Side-chain preferences of a minibinder against a Cellvibrionales ABM domain-containing protein

The target was an ABM domain-containing protein from Cellvibrionales: MTVLINGTVNFNPDDAVKVLRETAQLMIDTRTQKGCRHYVWSLDPAVPGRIYVHENWESSEHLAAHLSSAYYTDMLALLYQYEIHDTDILKYRIDHAEPVYDETGTPRADFFTG

The starting design was a 69-residue minibinder: SEELERALQEAVEEVKRYARENGISNQEALRQAIVKLMEVAPDSHEAKRALVKAAEIFAAQDPNVKPIH

Co-folded model of the target and the binder:
Amino acid sequence: MTVLINGTVNFNPDDAVKVLRETAQLMIDTRTQKGCRHYVWSLDPAVPGRIYVHENWESSEHLAAHLSSAYYTDMLALLYQYEIHDTDILKYRIDHAEPVYDETGTPRADFFTG
Amino acid sequence: SEELERALQEAVEEVKRYARENGISNQEALRQAIVKLMEVAPDSHEAKRALVKAAEIFAAQDPNVKPIH
Repeated sequence: MTVLINGTVNFNPDDAVKVLRETAQLMIDTRTQKGCRHYVWSLDPAVPGRIYVHENWESSEHLAAHLSSAYYTDMLALLYQYEIHDTDILKYRIDHAEPVYDETGTPRADFFTG
Repeated sequence: SEELERALQEAVEEVKRYARENGISNQEALRQAIVKLMEVAPDSHEAKRALVKAAEIFAAQDPNVKPIH
């Protein structure tokens, strides 16, 4: 079952840019892990210093392997060197996913394929 | 190991003492300790693993220390 990790972490504005530059190769490397569909930390252009994180893992077992890996500890060791303000990051267990648009090209807020 | 866990707990208590002695928050004292460790051992995977574990221990004990996850 797919696990998403999604949310925000806030740094001082100058630190956020530096963090993203310093971790770019770590993000590339993390994406090579088995079961990693998506892995990105990105700047919010509307809120200085805010970074959004998005991870998509094929299973909780794949996430567990990531959490015990050097990719995880290297990332956190770098991030913890900077002043961290607010954090709001959660994991989500996904049992269903479908397109936003139905077969007529209409965007739907309801779930319509299952 | 139990020996590693005990050493990490002692390190956390040392950071708290440093915070009190310098009039700074526990979170800032932890950050400063991490910066110093990474200056001395920038390529040590063991040091990086240890500091992440210490940060996790710290966050579990002090609601003012904010974990990344």

The site centred on a helical stretch of the target, from Ala70 to Gln81, and continued through a short loop into the strand carrying His85, Thr87 and Ile89. The binder laid its second and third helices against that stretch, while its C-terminal tail ran beside the strand. All structures and binding effects described here were computed, and none was measured. Each variant was compared with the parent sequence, meaning the best design up to that point.

1. Our model estimated that His45Tyr diminished binding. In the binder's third helix, His45 had only grazed the target's Ala70 and Asp74. The larger tyrosine rested against target Ala70 and Thr73 and hydrogen-bonded to the backbone of Ser68. These added contacts did not explain the decline, and the mutation was dropped.

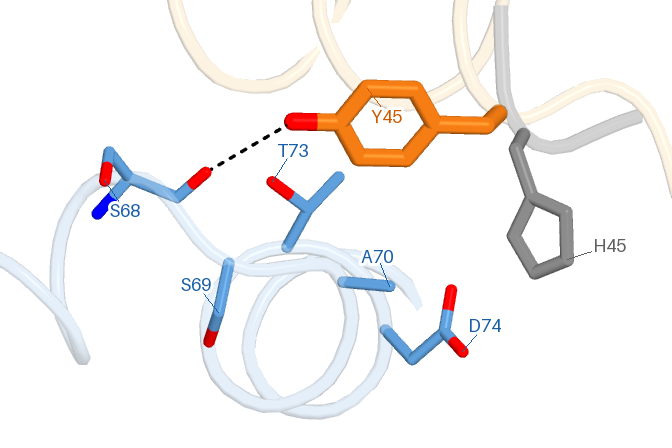
His45Tyr near target Ser68, Ala70, Thr73 and Asp74, with the old side chain in gray, the new one in orange and target residues in blue. Each close-up shows one of several predicted models, with close polar atoms joined by dashes; some don't hold up in repeat predictions, and the text doesn't count them.

2. With Arg31His, the binder was predicted to grip the target far worse. From the second helix, Arg31 had hydrogen-bonded to the backbone of target Gln81 and lain along Gln81, Tyr82 and Glu83. The variant could not be placed reliably on the target. A long, positive side chain probably suited this acidic loop better than a short, mostly neutral ring, and arginine stayed.

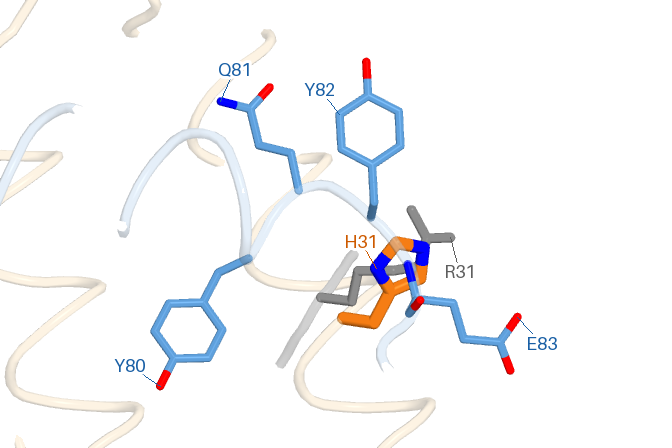
Arg31His beside target Tyr80, Gln81, Tyr82 and Glu83.

3. By the model's reckoning, the Lys66Arg variant was about as good a binder as the parent sequence. This tail residue traded its contact with target His85 for a salt bridge with Asp86. Salt bridges often gain little once the cost of shedding water is paid, which may have applied here. Lysine was kept.

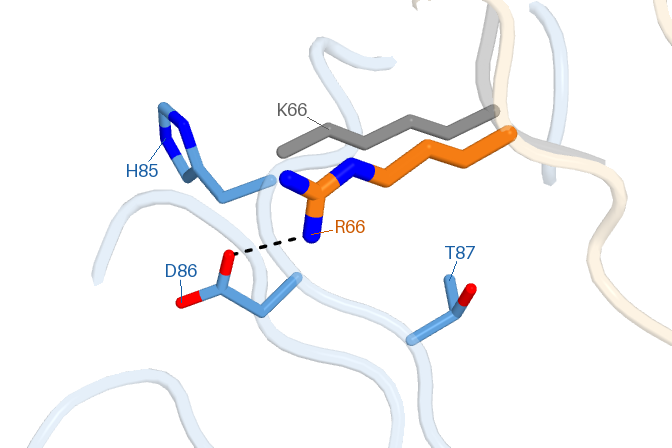
Lys66Arg with target His85, Asp86 and Thr87.

4. Introduced together, Lys36Leu, Arg49Tyr, Ile68Leu and His69Ile compromised the predicted affinity. Binder position 36 stayed clear of the target, and 49 still only brushed target Thr73. In the tail, Leu68 added target Val9 to its hydrophobic neighbours but lost a backbone hydrogen bond to Tyr80, while Ile69 gave up the histidine's close fit against target Tyr72 and Ile89. The hydrogen bond from binder Gln27 to target Ile84 also disappeared. No single mutation could be blamed, and none was kept.

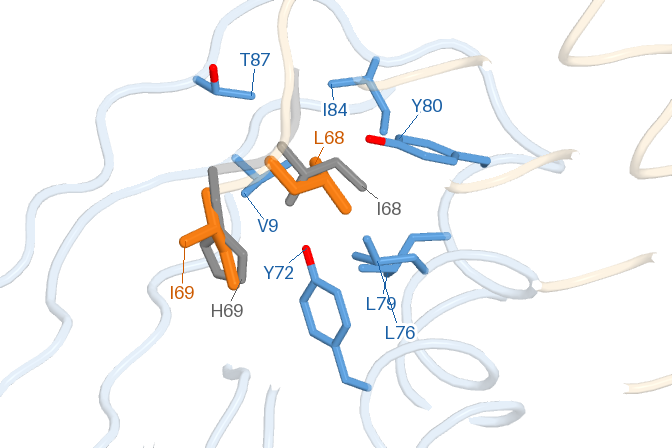
Ile68Leu and His69Ile among target Val9, Tyr72, Leu76, Leu79, Tyr80 and Ile84.

5. When introduced into the third helix, Ala55Leu had essentially no effect on modelled binding. Both side chains sat against target Tyr80, so there was apparently room for more bulk but little reward for it. Elsewhere, binder His69 gained a hydrogen bond to target Glu55 and let go of Ile89, and binder Glu28 came near the like-charged target Glu83. Alanine remained.

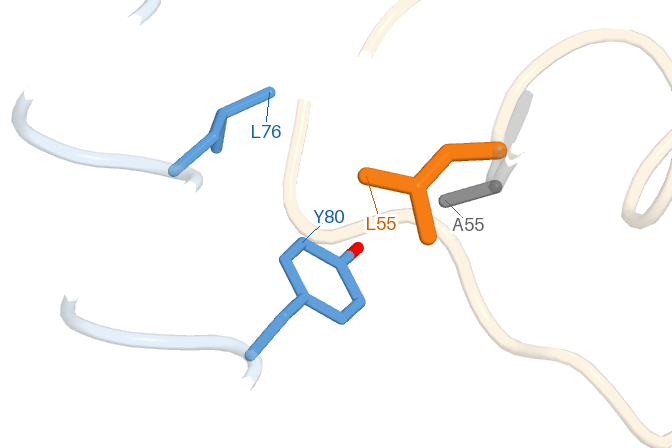
Ala55Leu next to target Leu76 and Tyr80.

6. The binder with Met38Tyr, His45Gln, Lys66His and Ile68Leu was expected to bind less avidly than the parent sequence. Tyr38 reached beyond target Gln81 to Ala77 and Leu78, Gln45 hydrogen-bonded to target Asp74, His66 spread along the target strand, and Leu68 exchanged target Trp41 for Val9. Meanwhile, binder Gln27, Lys48 and Leu51 lost contacts with target Ile84, Asp74 and Ala77, respectively. Those losses may have outweighed the local gains, and the set was discarded.

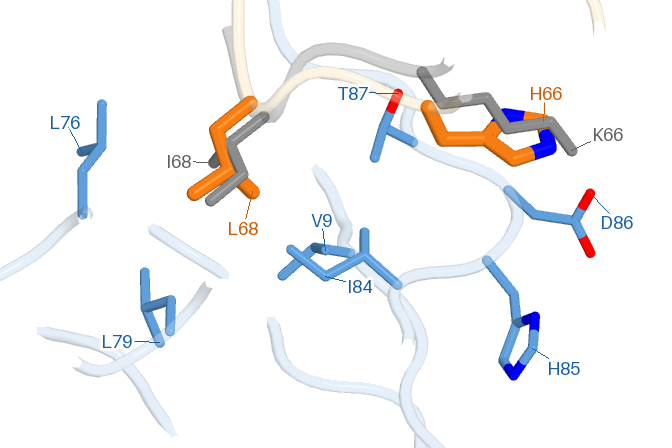
Ile68Leu and Lys66His with target Val9, Leu76, Leu79 and Ile84 through Thr87.

7. Our model estimated that Glu56Val, Lys66Met, Pro67Ala and Ile68Glu together sharply diminished binding. No trustworthy complex emerged, and the parent sequence stood. Ile68 had nestled among target Trp41, Leu76, Leu79, Tyr80 and Ile84, where burying a carboxylate would be costly. That was a plausible cause, although the other mutations, including replacement of the proline whose backbone bonded to target Thr87, could have contributed.

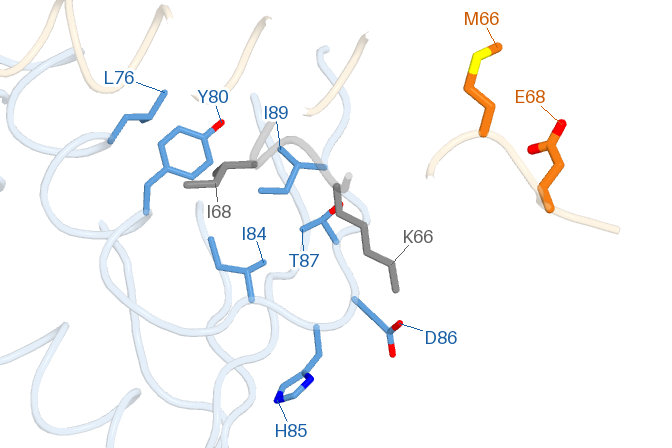
Ile68Glu and Lys66Met, with the variant laid onto the earlier design's pose, near target Leu76, Tyr80, Ile84 and His85.

8. With Ile34Phe, the binder was predicted to grip the target better. Ile34, in the second helix, had touched target Tyr80 and Gln81, and phenylalanine kept both while extending to Ala77. The broad ring probably covered this face of the target helix more fully, even though binder Leu51 lost touch with that alanine and binder Lys48 and His69 shed some packing. This variant became the parent sequence.

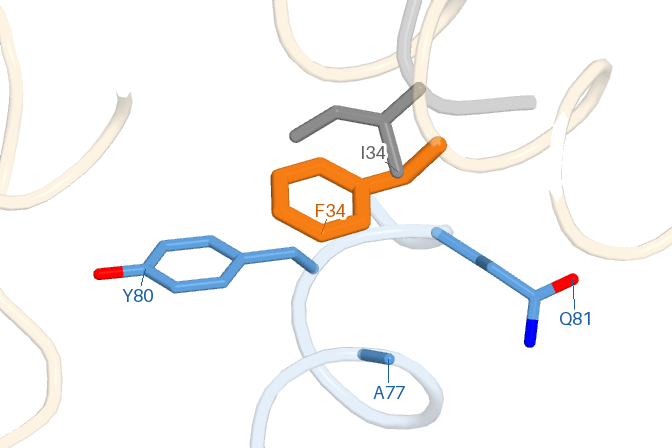
Ile34Phe against target Ala77, Tyr80 and Gln81.

9. By the model's reckoning, the variant with Arg31His, Val35Ser, His45Tyr and Pro67Gln was a far weaker binder than the new parent sequence. His31 hydrogen-bonded to the target backbone at Tyr80, Tyr82 and Ile84 instead of Gln81, and Ser35 largely withdrew from target Gln81. Tyr45 added target Thr73, while Gln67 preserved the backbone bond to target Thr87. The contacts hardly explained so large a drop, but Arg31His and His45Tyr had each been unfavorable alone. Nothing was carried forward.

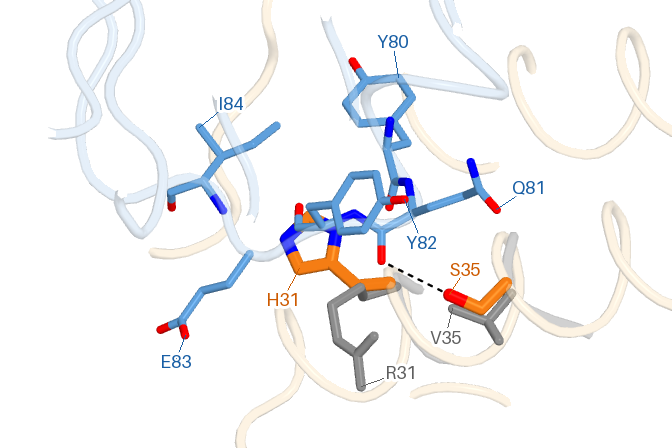
Arg31His and Val35Ser alongside target Tyr80 through Ile84.

10. Introduced as a group, Leu8Ile, Met38Tyr, Lys66Phe and His69Ile left the computed affinity roughly conserved. Binder position 8 lay in the first helix, off the interface. Tyr38 again added target Ala77 and Leu78, and Phe66 stretched from target Ile84 to Thr87. Ile69 kept target Ile5 and gained Ile89, but lost Tyr72 and the hydrogen bond that histidine made to target Glu55 in this parent. Gains and losses may have cancelled, and the group was not adopted.

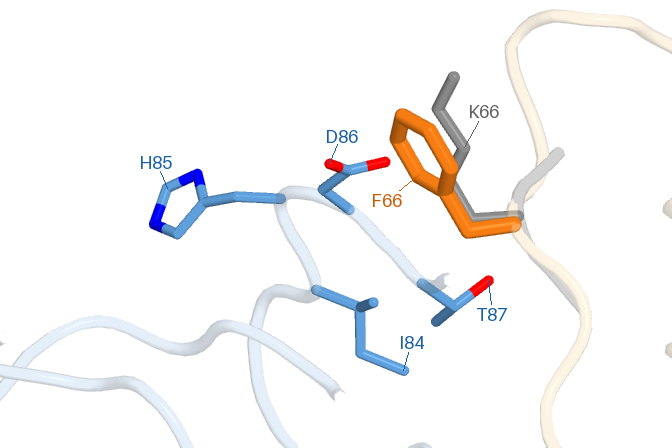
Lys66Phe along target Ile84, His85, Asp86 and Thr87.

11. When introduced alone, Ile68Leu had no appreciable effect on predicted binding. Leucine held on to target Leu76, Leu79, Tyr80 and Ile84 and touched Val9 in place of Trp41. The pocket seemed to accept either branching pattern in an aliphatic side chain of this size. The parent sequence was unchanged.

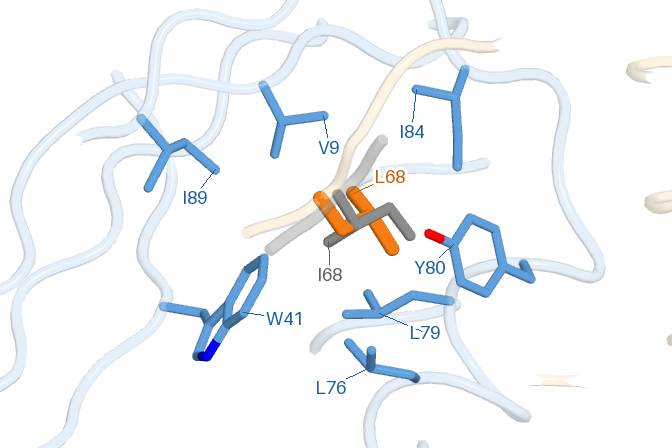
Ile68Leu surrounded by target Val9, Trp41, Leu76, Leu79, Tyr80 and Ile84.

12. The binder with Phe34Leu, Val52Lys, Ala55Leu and Glu56Thr was expected to bind far less avidly than the parent sequence. It had no dependable bound arrangement and was set aside. In the parent, Val52 had leaned on target Leu76, and Glu56 had hydrogen-bonded to target Tyr72. Putting a charge against that leucine, disturbing the hydrogen bond or removing the binder's Phe34 ring could each have hurt, whereas Ala55Leu alone had been tolerated.

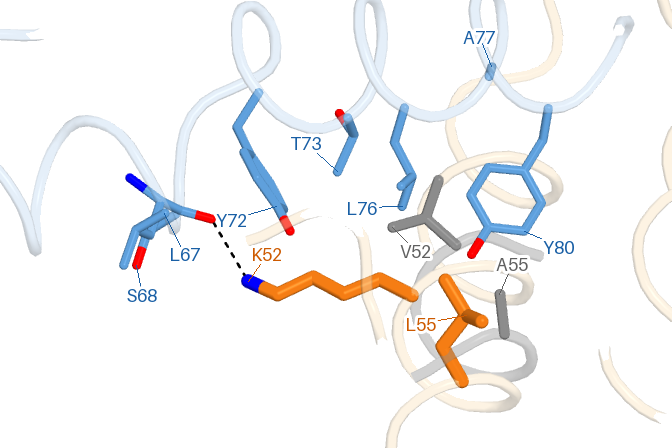
Val52Lys and Ala55Leu facing target Tyr72, Thr73, Leu76, Ala77 and Tyr80.

13. Our model estimated that His45Gln left binding about unchanged. Histidine and glutamine both rested on target Ala70, at the edge of the site. One medium-sized polar side chain apparently served as well as the other, and the mutation was not taken up.

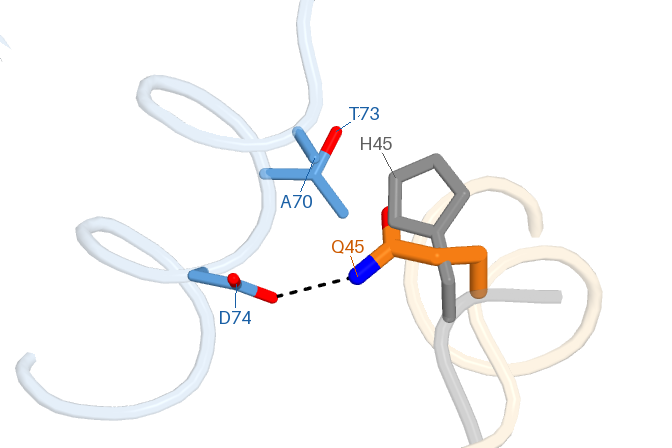
His45Gln near target Ala70, Thr73 and Asp74.

14. With Gln27Ile, Val52Met, Pro67Asn and His69Trp, the binder was predicted to grip the target worse. Met52 reached past target Leu76 to Thr73, Ala77 and Tyr80, but Ile27 lacked the glutamine's hydrogen bond to the target Ile84 backbone. Asn67 lost the backbone bond to target Thr87, and Trp69 found no lasting partner. Binder Ala55 and Glu56 also lost their holds on target Tyr80 and Tyr72. A loosened tail may have been part of the cost, and the variant was dropped.

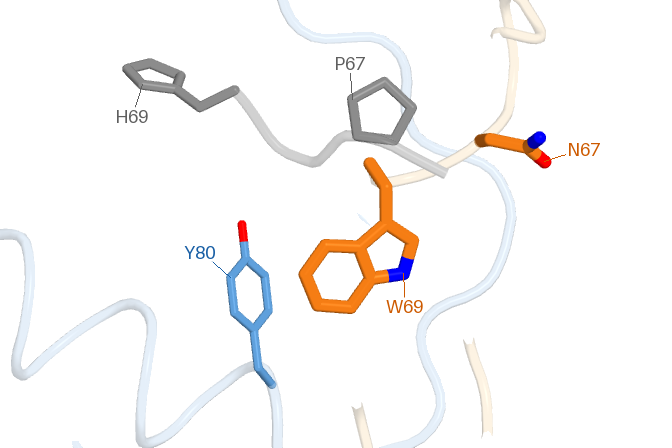
His69Trp and Pro67Asn with target Tyr80, the old binder laid onto the new pose.

15. By the model's reckoning, the His45Leu variant bound about as well as the parent sequence. Leucine kept target Ala70 and added Thr73. As with tyrosine, touching more of this edge of the site brought no predicted benefit, so the parent sequence stayed as it was.

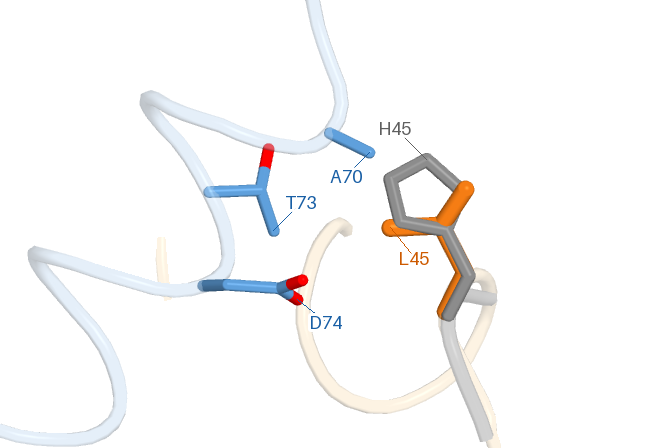
His45Leu beside target Ala70, Thr73 and Asp74.

16. Introduced together, Arg31Ile, Phe34Val, Met38Tyr and His69Phe severely compromised the modelled affinity. The binder's position was too uncertain to read new contacts. The mutations removed the arginine that bonded to target Gln81, the ring covering target Ala77 and Tyr80, and the histidine that bonded to target Glu55. Earlier single mutations made binder positions 31 and 34 reasonable suspects, but this variant could not separate them. It was not kept.

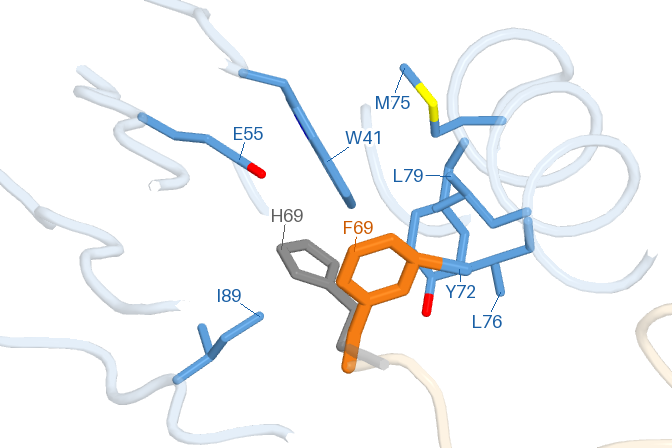
His69Phe among target Trp41, Glu55, Tyr72, Leu76 and Ile89.

17. When introduced into the binder, Ala50Ile improved predicted binding. Neither residue at this third-helix position made a sustained contact with the target, so the interface offered no direct explanation. The larger hydrophobic side chain might have steadied the binder's own fold, though that was only an inference. It joined Phe34 in the parent sequence.

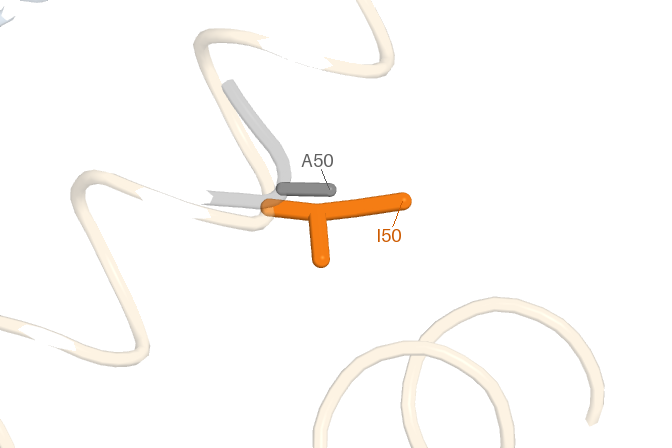
Ala50Ile, with no target residue close enough to be drawn.

18. The binder with His45Gln, Lys53Arg, Phe58Leu and Ile68Leu was expected to bind more avidly than the parent sequence. Gln45 kept target Ala70 but lost the packing and hydrogen bond that histidine made with target Thr73 in this parent. Leu68 again swapped target Trp41 for Val9, and binder positions 53 and 58 stayed off the interface. Binder Lys66 gained a backbone hydrogen bond to target Tyr80 and contact with Thr87, while binder Gln27 lost its bond to target Ile84. His45Gln and Ile68Leu had each been neutral in an earlier parent, so the benefit may have come from the other pair or from the combination. All four were kept.

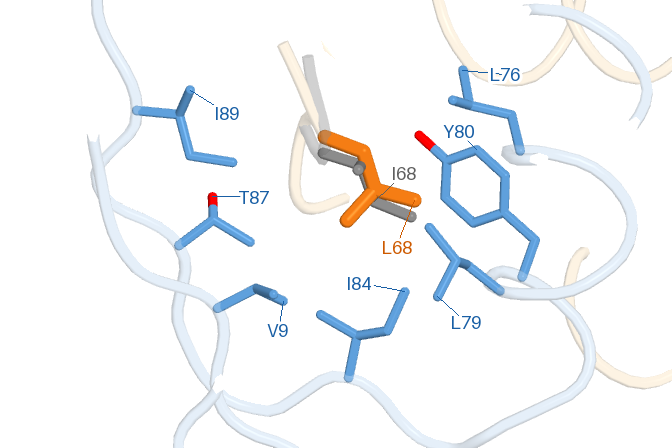
Ile68Leu amid target Val9, Leu76, Leu79, Tyr80, Ile84, Thr87 and Ile89.

That last variant was the best overall, with a confidently modelled interface and far better predicted binding than the start. It carried Ile34Phe, His45Gln, Ala50Ile, Lys53Arg, Phe58Leu and Ile68Leu: SEELERALQEAVEEVKRYARENGISNQEALRQAFVKLMEVAPDSQEAKRILVRAAEILAAQDPNVKPLH

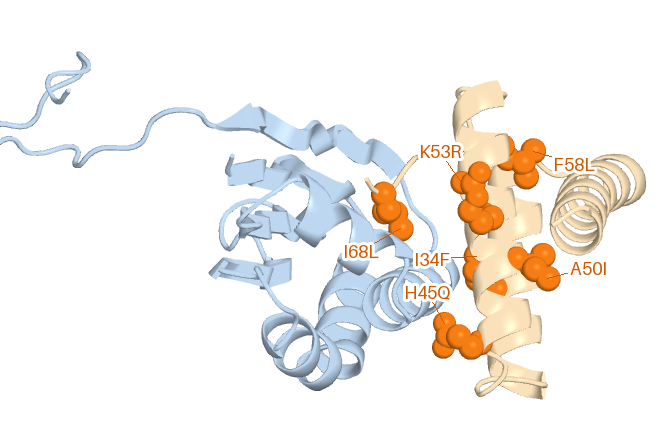
The whole final complex, with the target in pale blue, the binder in pale orange and the side chains that differ from the start as orange spheres.

Against this target, the predictions favored hydrophobic cover for the target helix, bordered by polar contacts. On the binder's second helix, that meant arginine at 31 for the target's Gln81 backbone and adjoining loop, and phenylalanine at 34 across target Ala77, Tyr80 and Gln81, supported by binder Val35 and Met38. On the third helix, the best design kept nonpolar Val52 and Ala55 against target Leu76 and Tyr80, with Lys48 paired to target Asp74 and Glu56 bonded to target Tyr72. Away from the interface, isoleucine was favored over alanine at binder position 50.

In the binder's tail, the predictions favored isoleucine or leucine at 68 for the hydrophobic pocket, flanked by Pro67, whose backbone bonded to target Thr87, and His69, which bonded to target Glu55. Binder positions 45, 55 and 66 allowed some latitude, but extra contacts did not in themselves earn better predicted binding. The clearest things to avoid were histidine at 31 and tyrosine at 45. On the weaker evidence of combined mutations, the predictions also argued against charge at 52 or 68, smaller side chains at 34, and changes that lifted the tail off the target strand.